Client: The target is the ferritin-related protein YciE from Alphaproteobacteria: MADAQHTSLIITGLKNAHAMENQALSIMKPQVSRIENYPEVARRLEQHIAETESQIARLEDLLDSFDTDHSTLKDMALSVAGSVAAMGHTIAADEILKNSFANFAFEHFEIAAYKSMLVLSELGGYREVTAVLQTNLKEEQAMAQWLDENLRDVTLRFASLKESGQTAKV

The starting design is a 69-residue minibinder: MTKDEEEIMLLSNQITLTSISLAILRFYASGGGVDDPPKMEAAIEATKAKLRDLKRRLAEAKERKRRKQ

The two are predicted to dock like this:
Amino acid sequence: MADAQHTSLIITGLKNAHAMENQALSIMKPQVSRIENYPEVARRLEQHIAETESQIARLEDLLDSFDTDHSTLKDMALSVAGSVAAMGHTIAADEILKNSFANFAFEHFEIAAYKSMLVLSELGGYREVTAVLQTNLKEEQAMAQWLDENLRDVTLRFASLKESGQTAKV
Amino acid sequence: MTKDEEEIMLLSNQITLTSISLAILRFYASGGGVDDPPKMEAAIEATKAKLRDLKRRLAEAKERKRRKQ
């Protein structure tokens, strides 16, 4: 009977994570098509977009196992997705650096959300939910680590392209 | 958890995510050199409007919960 209250909390958390991951796609996808001079960034972003799509599918599978209405999830995803679409129509001379900062910040938000949900899932004994959250968290931590370690190289390449008069922005 | 309580948690999350989007757009706008300034300003205003709507809906859900206890 306490389990029914805990189950509701887990379901709500999974819905919130689903919306969060759809926003992550909205942040990353406009960036990929614009990148011209940073192929390692483009490749890693394409990989992480695919990881994020798999994370969404895993969350949807979990929510299906709780017999949850998918129409609400679609509405929530659409609600967050449009907010950052304008990023594809901008930007300053240092666009690639600003993208790196935004990606780094959002990955850490996702890590915090998954860590919190993981505690709740483990406390409630939700083994299948715990396994999915661990998989998603591991992927977010790997991306966050890559972003952190790659920032120096991106910045150096940006400076080098600027000094040579080449396109450094993207 | 009641339907109102769930709605409050979901709306709160949407507000947080939309606030992050607004912060990102404002950060991008602050650096100058925006390719299409009117389009960037329109996106910021649209995001602000979405945030206002979400906050209104949250207040309404909280009021419904309060009236039901």

How does it sit on the target?

Consultant: The structures, and every verdict on whether a mutation helps or hurts, are computed rather than measured. The binder's first helix lies along a helical face of the target. Binder Leu17 sits among target Ala19, Met20, Gln23, Val80, Phe106 and Phe109, a largely hydrophobic patch. Toward one end, binder Glu6 forms a salt bridge with target Lys15. Toward the other, binder Tyr28 hydrogen-bonds to target Asn99, and the following loop meets a target loop. The second helix adds contacts through binder Lys39 and Lys50.

Each round mutates the reference, meaning the best design so far, and is compared with it.

Client: What does T16F+L17Y+G33Y do?

Consultant: It is predicted to weaken binding severely and is dropped. Binder Thr16 and Leu17 originally both touch target Phe109, while binder Gly33 makes a backbone hydrogen bond to target Ala92. The variant cannot be placed reliably. The aromatic rings may crowd the interface, but no single mutation can be blamed.

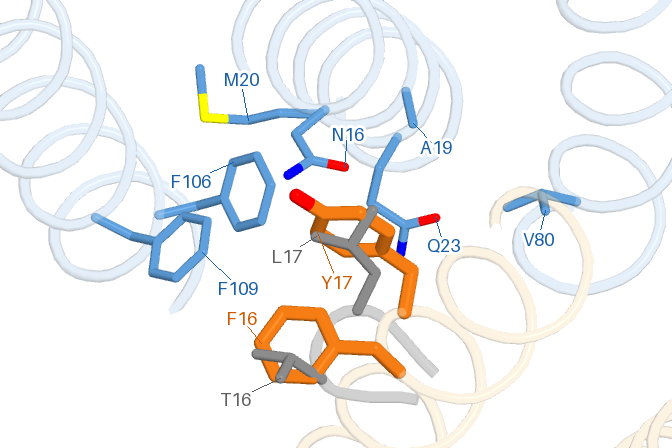
L17Y+T16F near target Met20, Phe106 and Phe109, with old side chains gray, new ones orange and target residues blue. Throughout, dashed lines are the polar contacts of just the one model drawn; the text goes by what most predictions agree on, which may be fewer bonds.

Client: And L17N alone?

Consultant: It underperforms in silico, so leucine stays. The binder's position becomes uncertain. A polar amide is probably a poor substitute for leucine against target Met20, Val80, Phe106 and Phe109, since burying it would strip away water with little compensation.

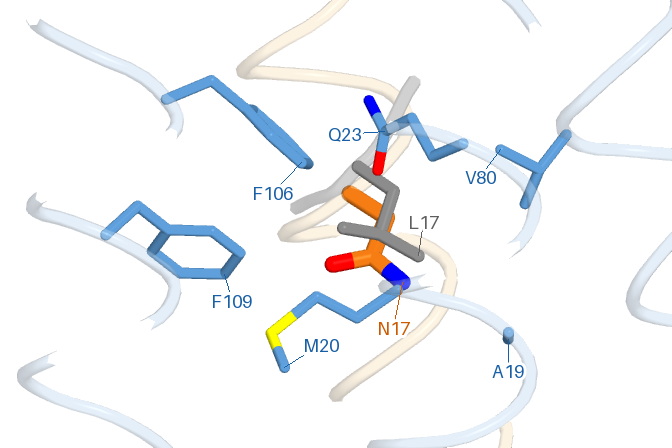
L17N among target Met20, Val80, Phe106 and Phe109.

Client: What about T47V, in the second helix?

Consultant: It is predicted to be harmless, with no gain, and is not kept. Threonine and valine are similar in shape and both only graze target Ser83, so the binder's hydroxyl seems dispensable.

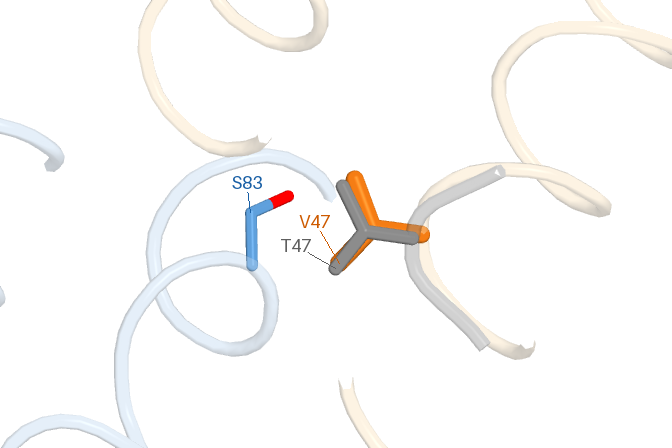
T47V beside target Ser83.

Client: How does E6F fare?

Consultant: The modelled interface deteriorates sharply, and glutamate stays. Phenylalanine cannot form the salt bridge to target Lys15, and no dependable arrangement emerges. This suggests that the start of the binder's first helix needs a charged or polar contact.

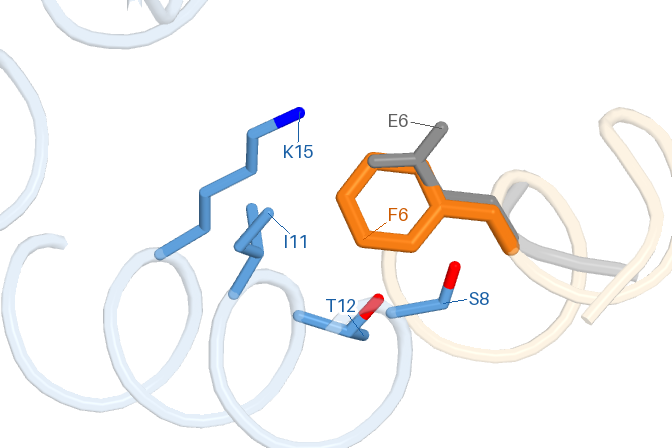
E6F, laid onto the earlier design's pose, near target Ser8, Thr12 and Lys15.

Client: What happens with N13L?

Consultant: It is predicted to be harmful and is set aside. Binder Asn13 hydrogen-bonds to the backbone and side chain of target Asn16. Leucine trades those bonds for nonpolar contact with target Asn16, Ala19 and Met76. The helix also gains contacts around target Val80, Ser83 and Val84 while losing some at Ser8, Leu9 and Lys15. Apparently the gains do not repay the losses.

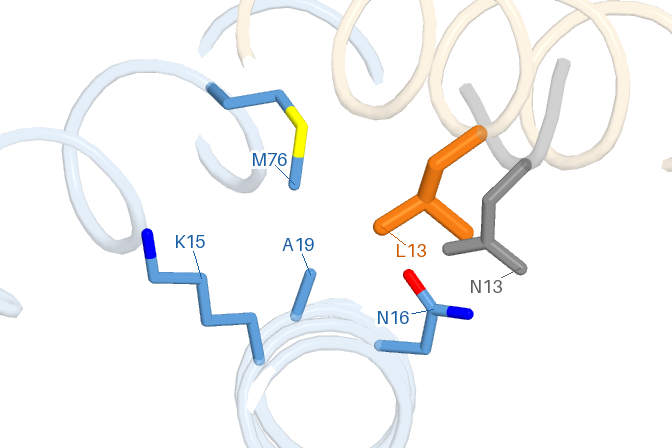
N13L near target Asn16, Ala19 and Met76.

Client: And L10S?

Consultant: This mutation is predicted to weaken binding, so the reference stands. Binder Leu10 rests against target Thr12, Lys15 and Met76, whereas the serine variant has no trustworthy placement. Serine is probably too short and polar to cover that surface.

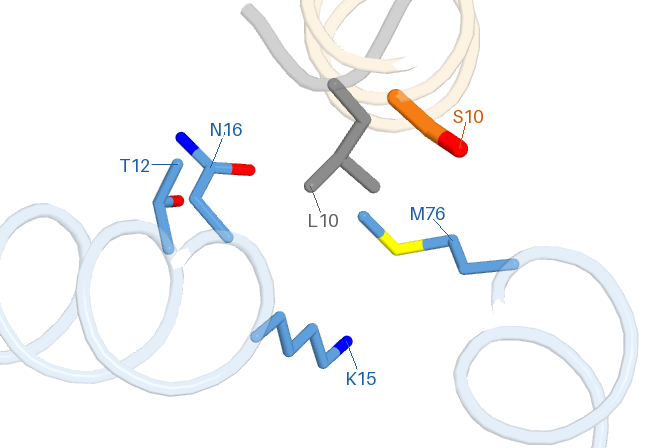
L10S near target Thr12, Lys15 and Met76.

Client: What does S21G do in the middle of the first helix?

Consultant: The modelled interface holds steady, and the reference is unchanged. Binder Ser21 hydrogen-bonds to target Gln23, while glycine only brushes target Gln23, Ser83 and Val84. That hydrogen bond appears to bring little net benefit.

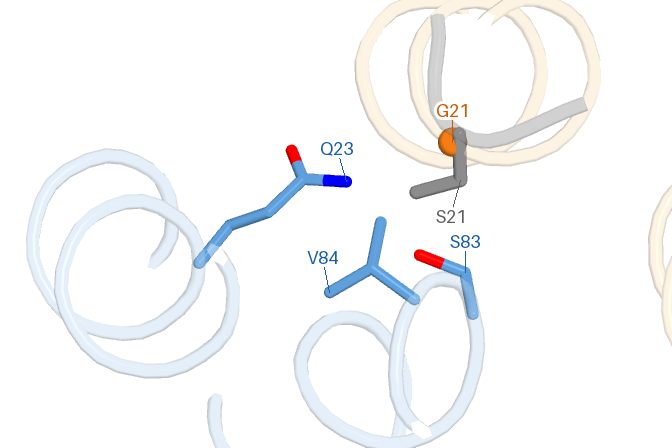
S21G beside target Gln23, Ser83 and Val84.

Client: How about M1W+E6V+K50H?

Consultant: It underperforms badly in silico and is discarded. In the reference, binder Met1 contacts target Gln5, Ser8 and Leu9, binder Glu6 pairs with target Lys15, and binder Lys50 hydrogen-bonds to target Ser79 and Ser83. The new contacts are unresolved. Losing the glutamate may contribute, as with E6F, but this round cannot separate the mutations.

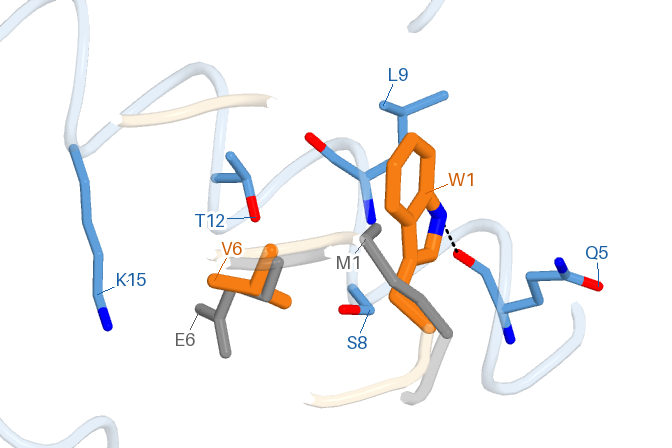
M1W+E6V near target Gln5, Ser8, Leu9 and Lys15.

Client: And L17M+G31D+G33W?

Consultant: The combination is predicted to be harmful and is not adopted. It replaces binder Leu17 in the hydrophobic patch and two loop glycines, of which only Gly33 steadily contacts the target. With no reliable model of the complex, a poorer fit in the patch and a less flexible loop are both possible causes.

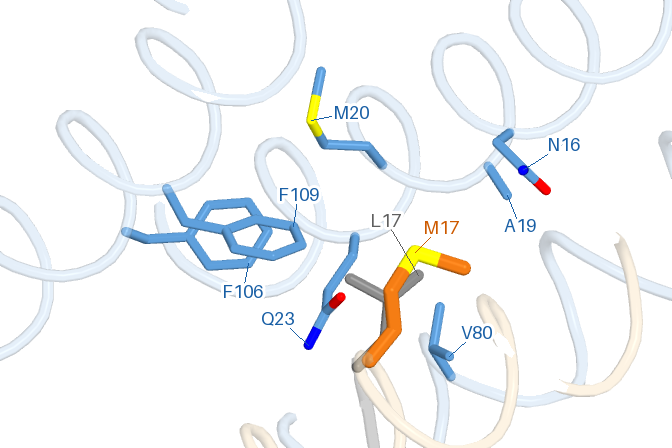
L17M among target Met20, Val80, Phe106 and Phe109.

Client: What comes of L25S?

Consultant: It performs about like the reference in silico and is not carried forward. Binder Leu25 skims target Ser83 and Ala86, and serine skims target Met87. Binder Lys39 also loses contact with target His89, at no evident cost. Position 25 looks peripheral in this design.

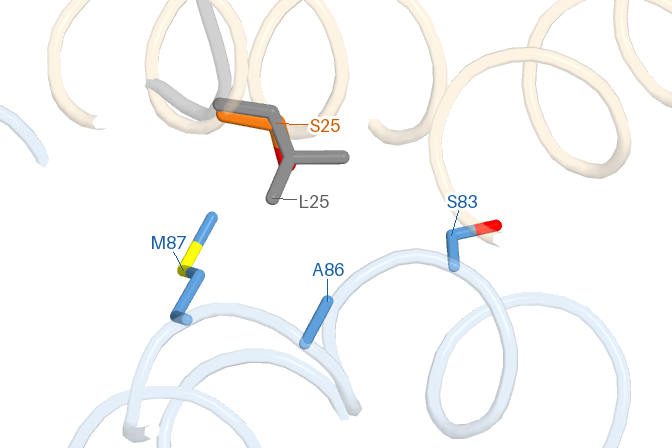
L25S near target Ser83, Ala86 and Met87.

Client: What about Q14Y+L25F+G32I?

Consultant: The modelled interface deteriorates, so none is kept. Binder Gln14 hydrogen-bonds to target Ser79; tyrosine instead lies against target Ala19, Leu73, Met76 and Ala77 and bonds to the Leu73 backbone. Binder Phe25 reaches target Ser83, Val84 and Met87, while binder Ile32 finds no steady partner. Among other shifts, binder Ile24 loses target Ile27 and Met87. The larger side chains may win contacts at the expense of the existing fit.

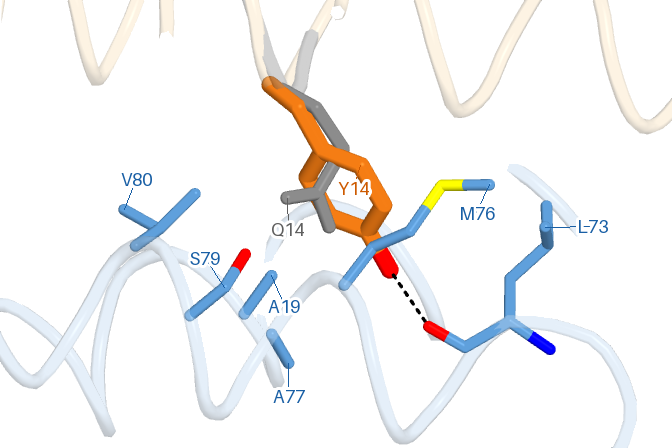
Q14Y near target Leu73, Met76 and Ser79.

Client: How does I15T+S21G+G33D fare?

Consultant: It outperforms the reference in silico and replaces it. Instead of glycine's backbone bond to target Ala92, binder Asp33 uses its backbone to hydrogen-bond with target Thr90 and Ile91, and nestles against Ile91 and Ala92. Binder Leu25 gains target Val84 and Ala86, and the backbone of binder Tyr28 bonds to target Thr90. Binder position 15 has no steady contact before or after, and S21G alone is neutral. A better seated loop is therefore plausible, though G33D is not isolated.

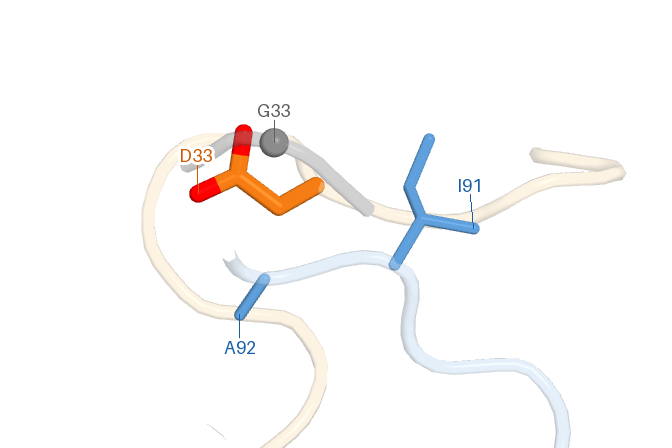
G33D beside target Ile91 and Ala92.

Client: What does K50M do to this reference?

Consultant: It is predicted to be very harmful, and lysine stays. Binder Lys50 now only grazes target Leu78, Ser79 and Gly82, yet methionine leaves the binder without a dependable placement. Such light contacts do not explain so large an effect.

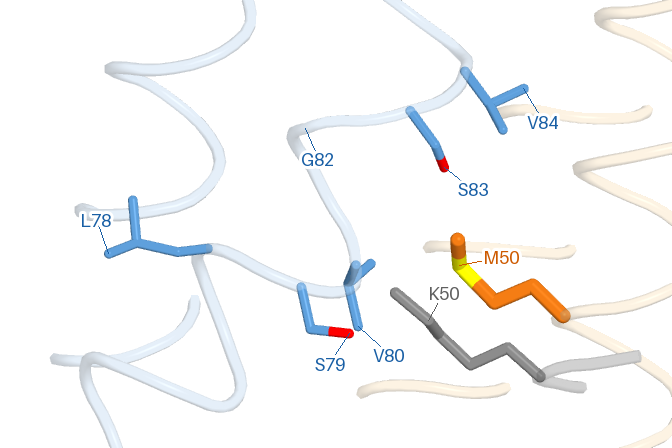
K50M near target Leu78, Ser79 and Gly82.

Client: And L17M+F27G+D33F?

Consultant: It is predicted to weaken binding greatly and is dropped. Binder Met17 keeps most of leucine's contacts but loses target Phe106. Binder Gly27 offers a backbone bond to target Lys98 in place of a ring against target Lys98 and Phe101. Binder Phe33 exchanges the contacts with target Thr90, Ile91 and Ala92 for a backbone bond to target Ala93. Any of these could contribute, and a new salt bridge from binder Asp35 to target Lys169 does not rescue the design.

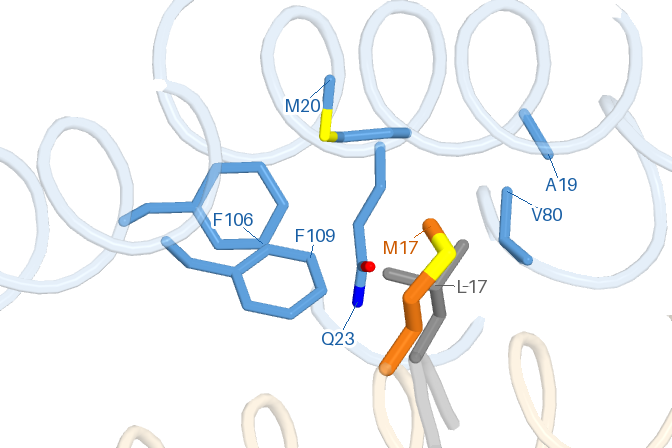
L17M near target Ala19, Gln23, Phe106 and Phe109.

Client: What happens with N13F?

Consultant: The modelled interface improves, and this becomes the reference. Phenylalanine gives up asparagine's hydrogen bonds to target Asn16 but still touches that residue, and it extends to target Met20 and Phe109. Leucine, in the earlier round, reaches neither. Joining the hydrophobic patch may be what repays the lost bonds.

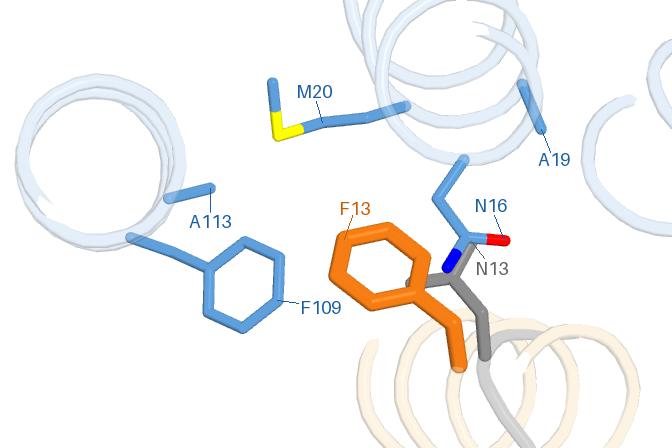
N13F near target Asn16, Met20 and Phe109.

Client: And F13V?

Consultant: It underperforms by a wide margin in silico, so Phe13 stays. Valine touches target Asn16 but loses target Met20 and Phe109. Hydrophobicity alone seems insufficient here, since valine has neither the reach of phenylalanine nor the hydrogen bonding of asparagine.

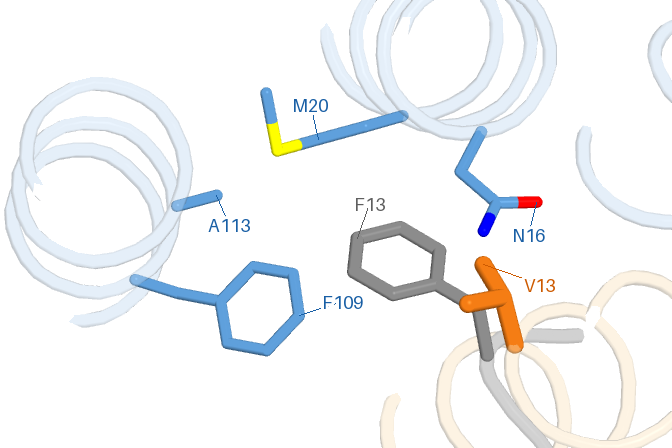
F13V beside target Asn16, Met20 and Phe109.

Client: What about Y28I?

Consultant: It is predicted to be harmless but no better, and the reference keeps tyrosine. Isoleucine retains contact with target Met87, Thr90 and Lys98 while losing the hydrogen bonds to target Asn99. Covering this surface probably matters more than those bonds.

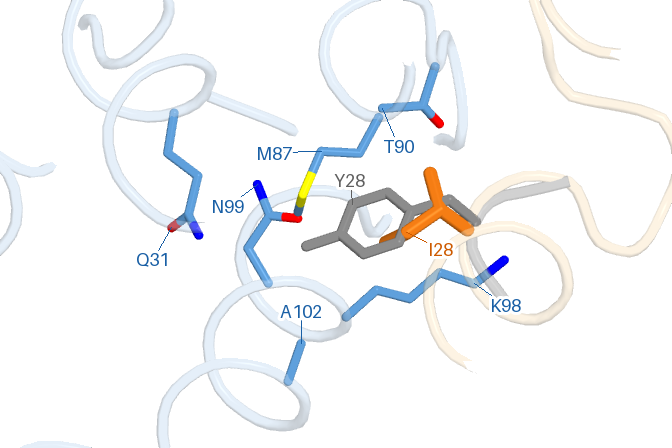
Y28I near target Met87, Thr90, Lys98 and Asn99.

Client: How does F27L fare?

Consultant: It is predicted to strengthen binding and is carried forward. Leucine stays against target Lys98 but gives up target Phe101. Elsewhere, binder Met1 gains target Thr12, binder Ile24 loses target Met87, and binder Tyr28 lies less closely against target Asn99. These contacts do not clearly account for the gain.

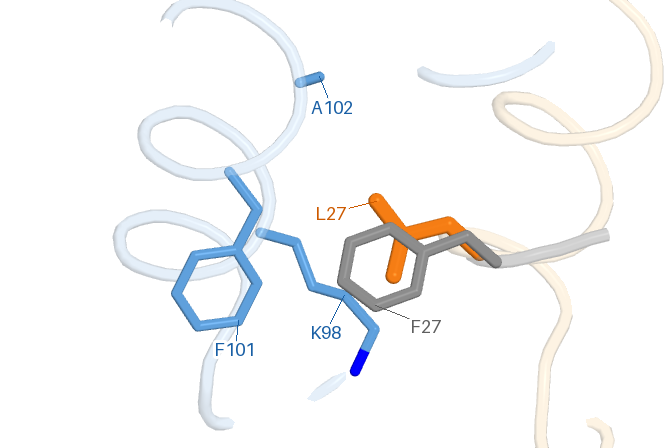
F27L beside target Lys98 and Phe101.

Client: Which design is best overall?

Consultant: The one carrying N13F+I15T+S21G+F27L+G33D, which far outperforms the start in silico and has a confidently modelled interface: MTKDEEEIMLLSFQTTLTSIGLAILRLYASGGDVDDPPKMEAAIEATKAKLRDLKRRLAEAKERKRRKQ

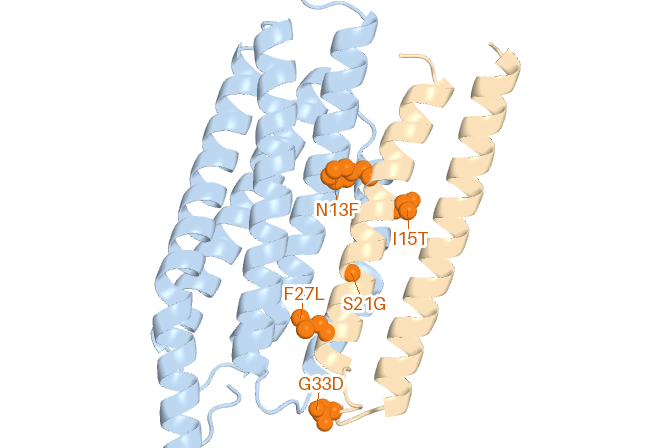
The whole final complex, with the target pale blue, the binder pale orange and the side chains that differ from the start as orange spheres.

Client: So what does this target want from a binder?

Consultant: The predictions favor a helix with a hydrophobic face against target Met20, Phe106 and Phe109. Binder Leu17 is central, supported by Thr16, Ile20 and a phenylalanine at position 13 that reaches the same patch. Binder Leu10 extends that face toward target Thr12 and Met76.

At the edges, they favor keeping binder Lys50, for unclear reasons, and binder Glu6, which in the best design hydrogen-bonds to target Ser8 rather than pairing with Lys15. Leucine is preferred to phenylalanine at binder position 27, and tyrosine or isoleucine serves at 28. The favored loop lies along target His89 to Ala92, held by binder Asp33 and Asp35, though Asp33 is supported only together with Thr15 and Gly21. Binder positions 21, 25 and 47 tolerate the single mutations tried.

The predictions argue against small polar residues at binder positions 10 and 17, leucine or valine at 13, and hydrophobic replacements for the charges at 6 and 50. Every combination that introduces an aromatic residue also underperforms in silico, so added bulk is best reserved for a position with a hydrophobic partner in reach and room to meet it.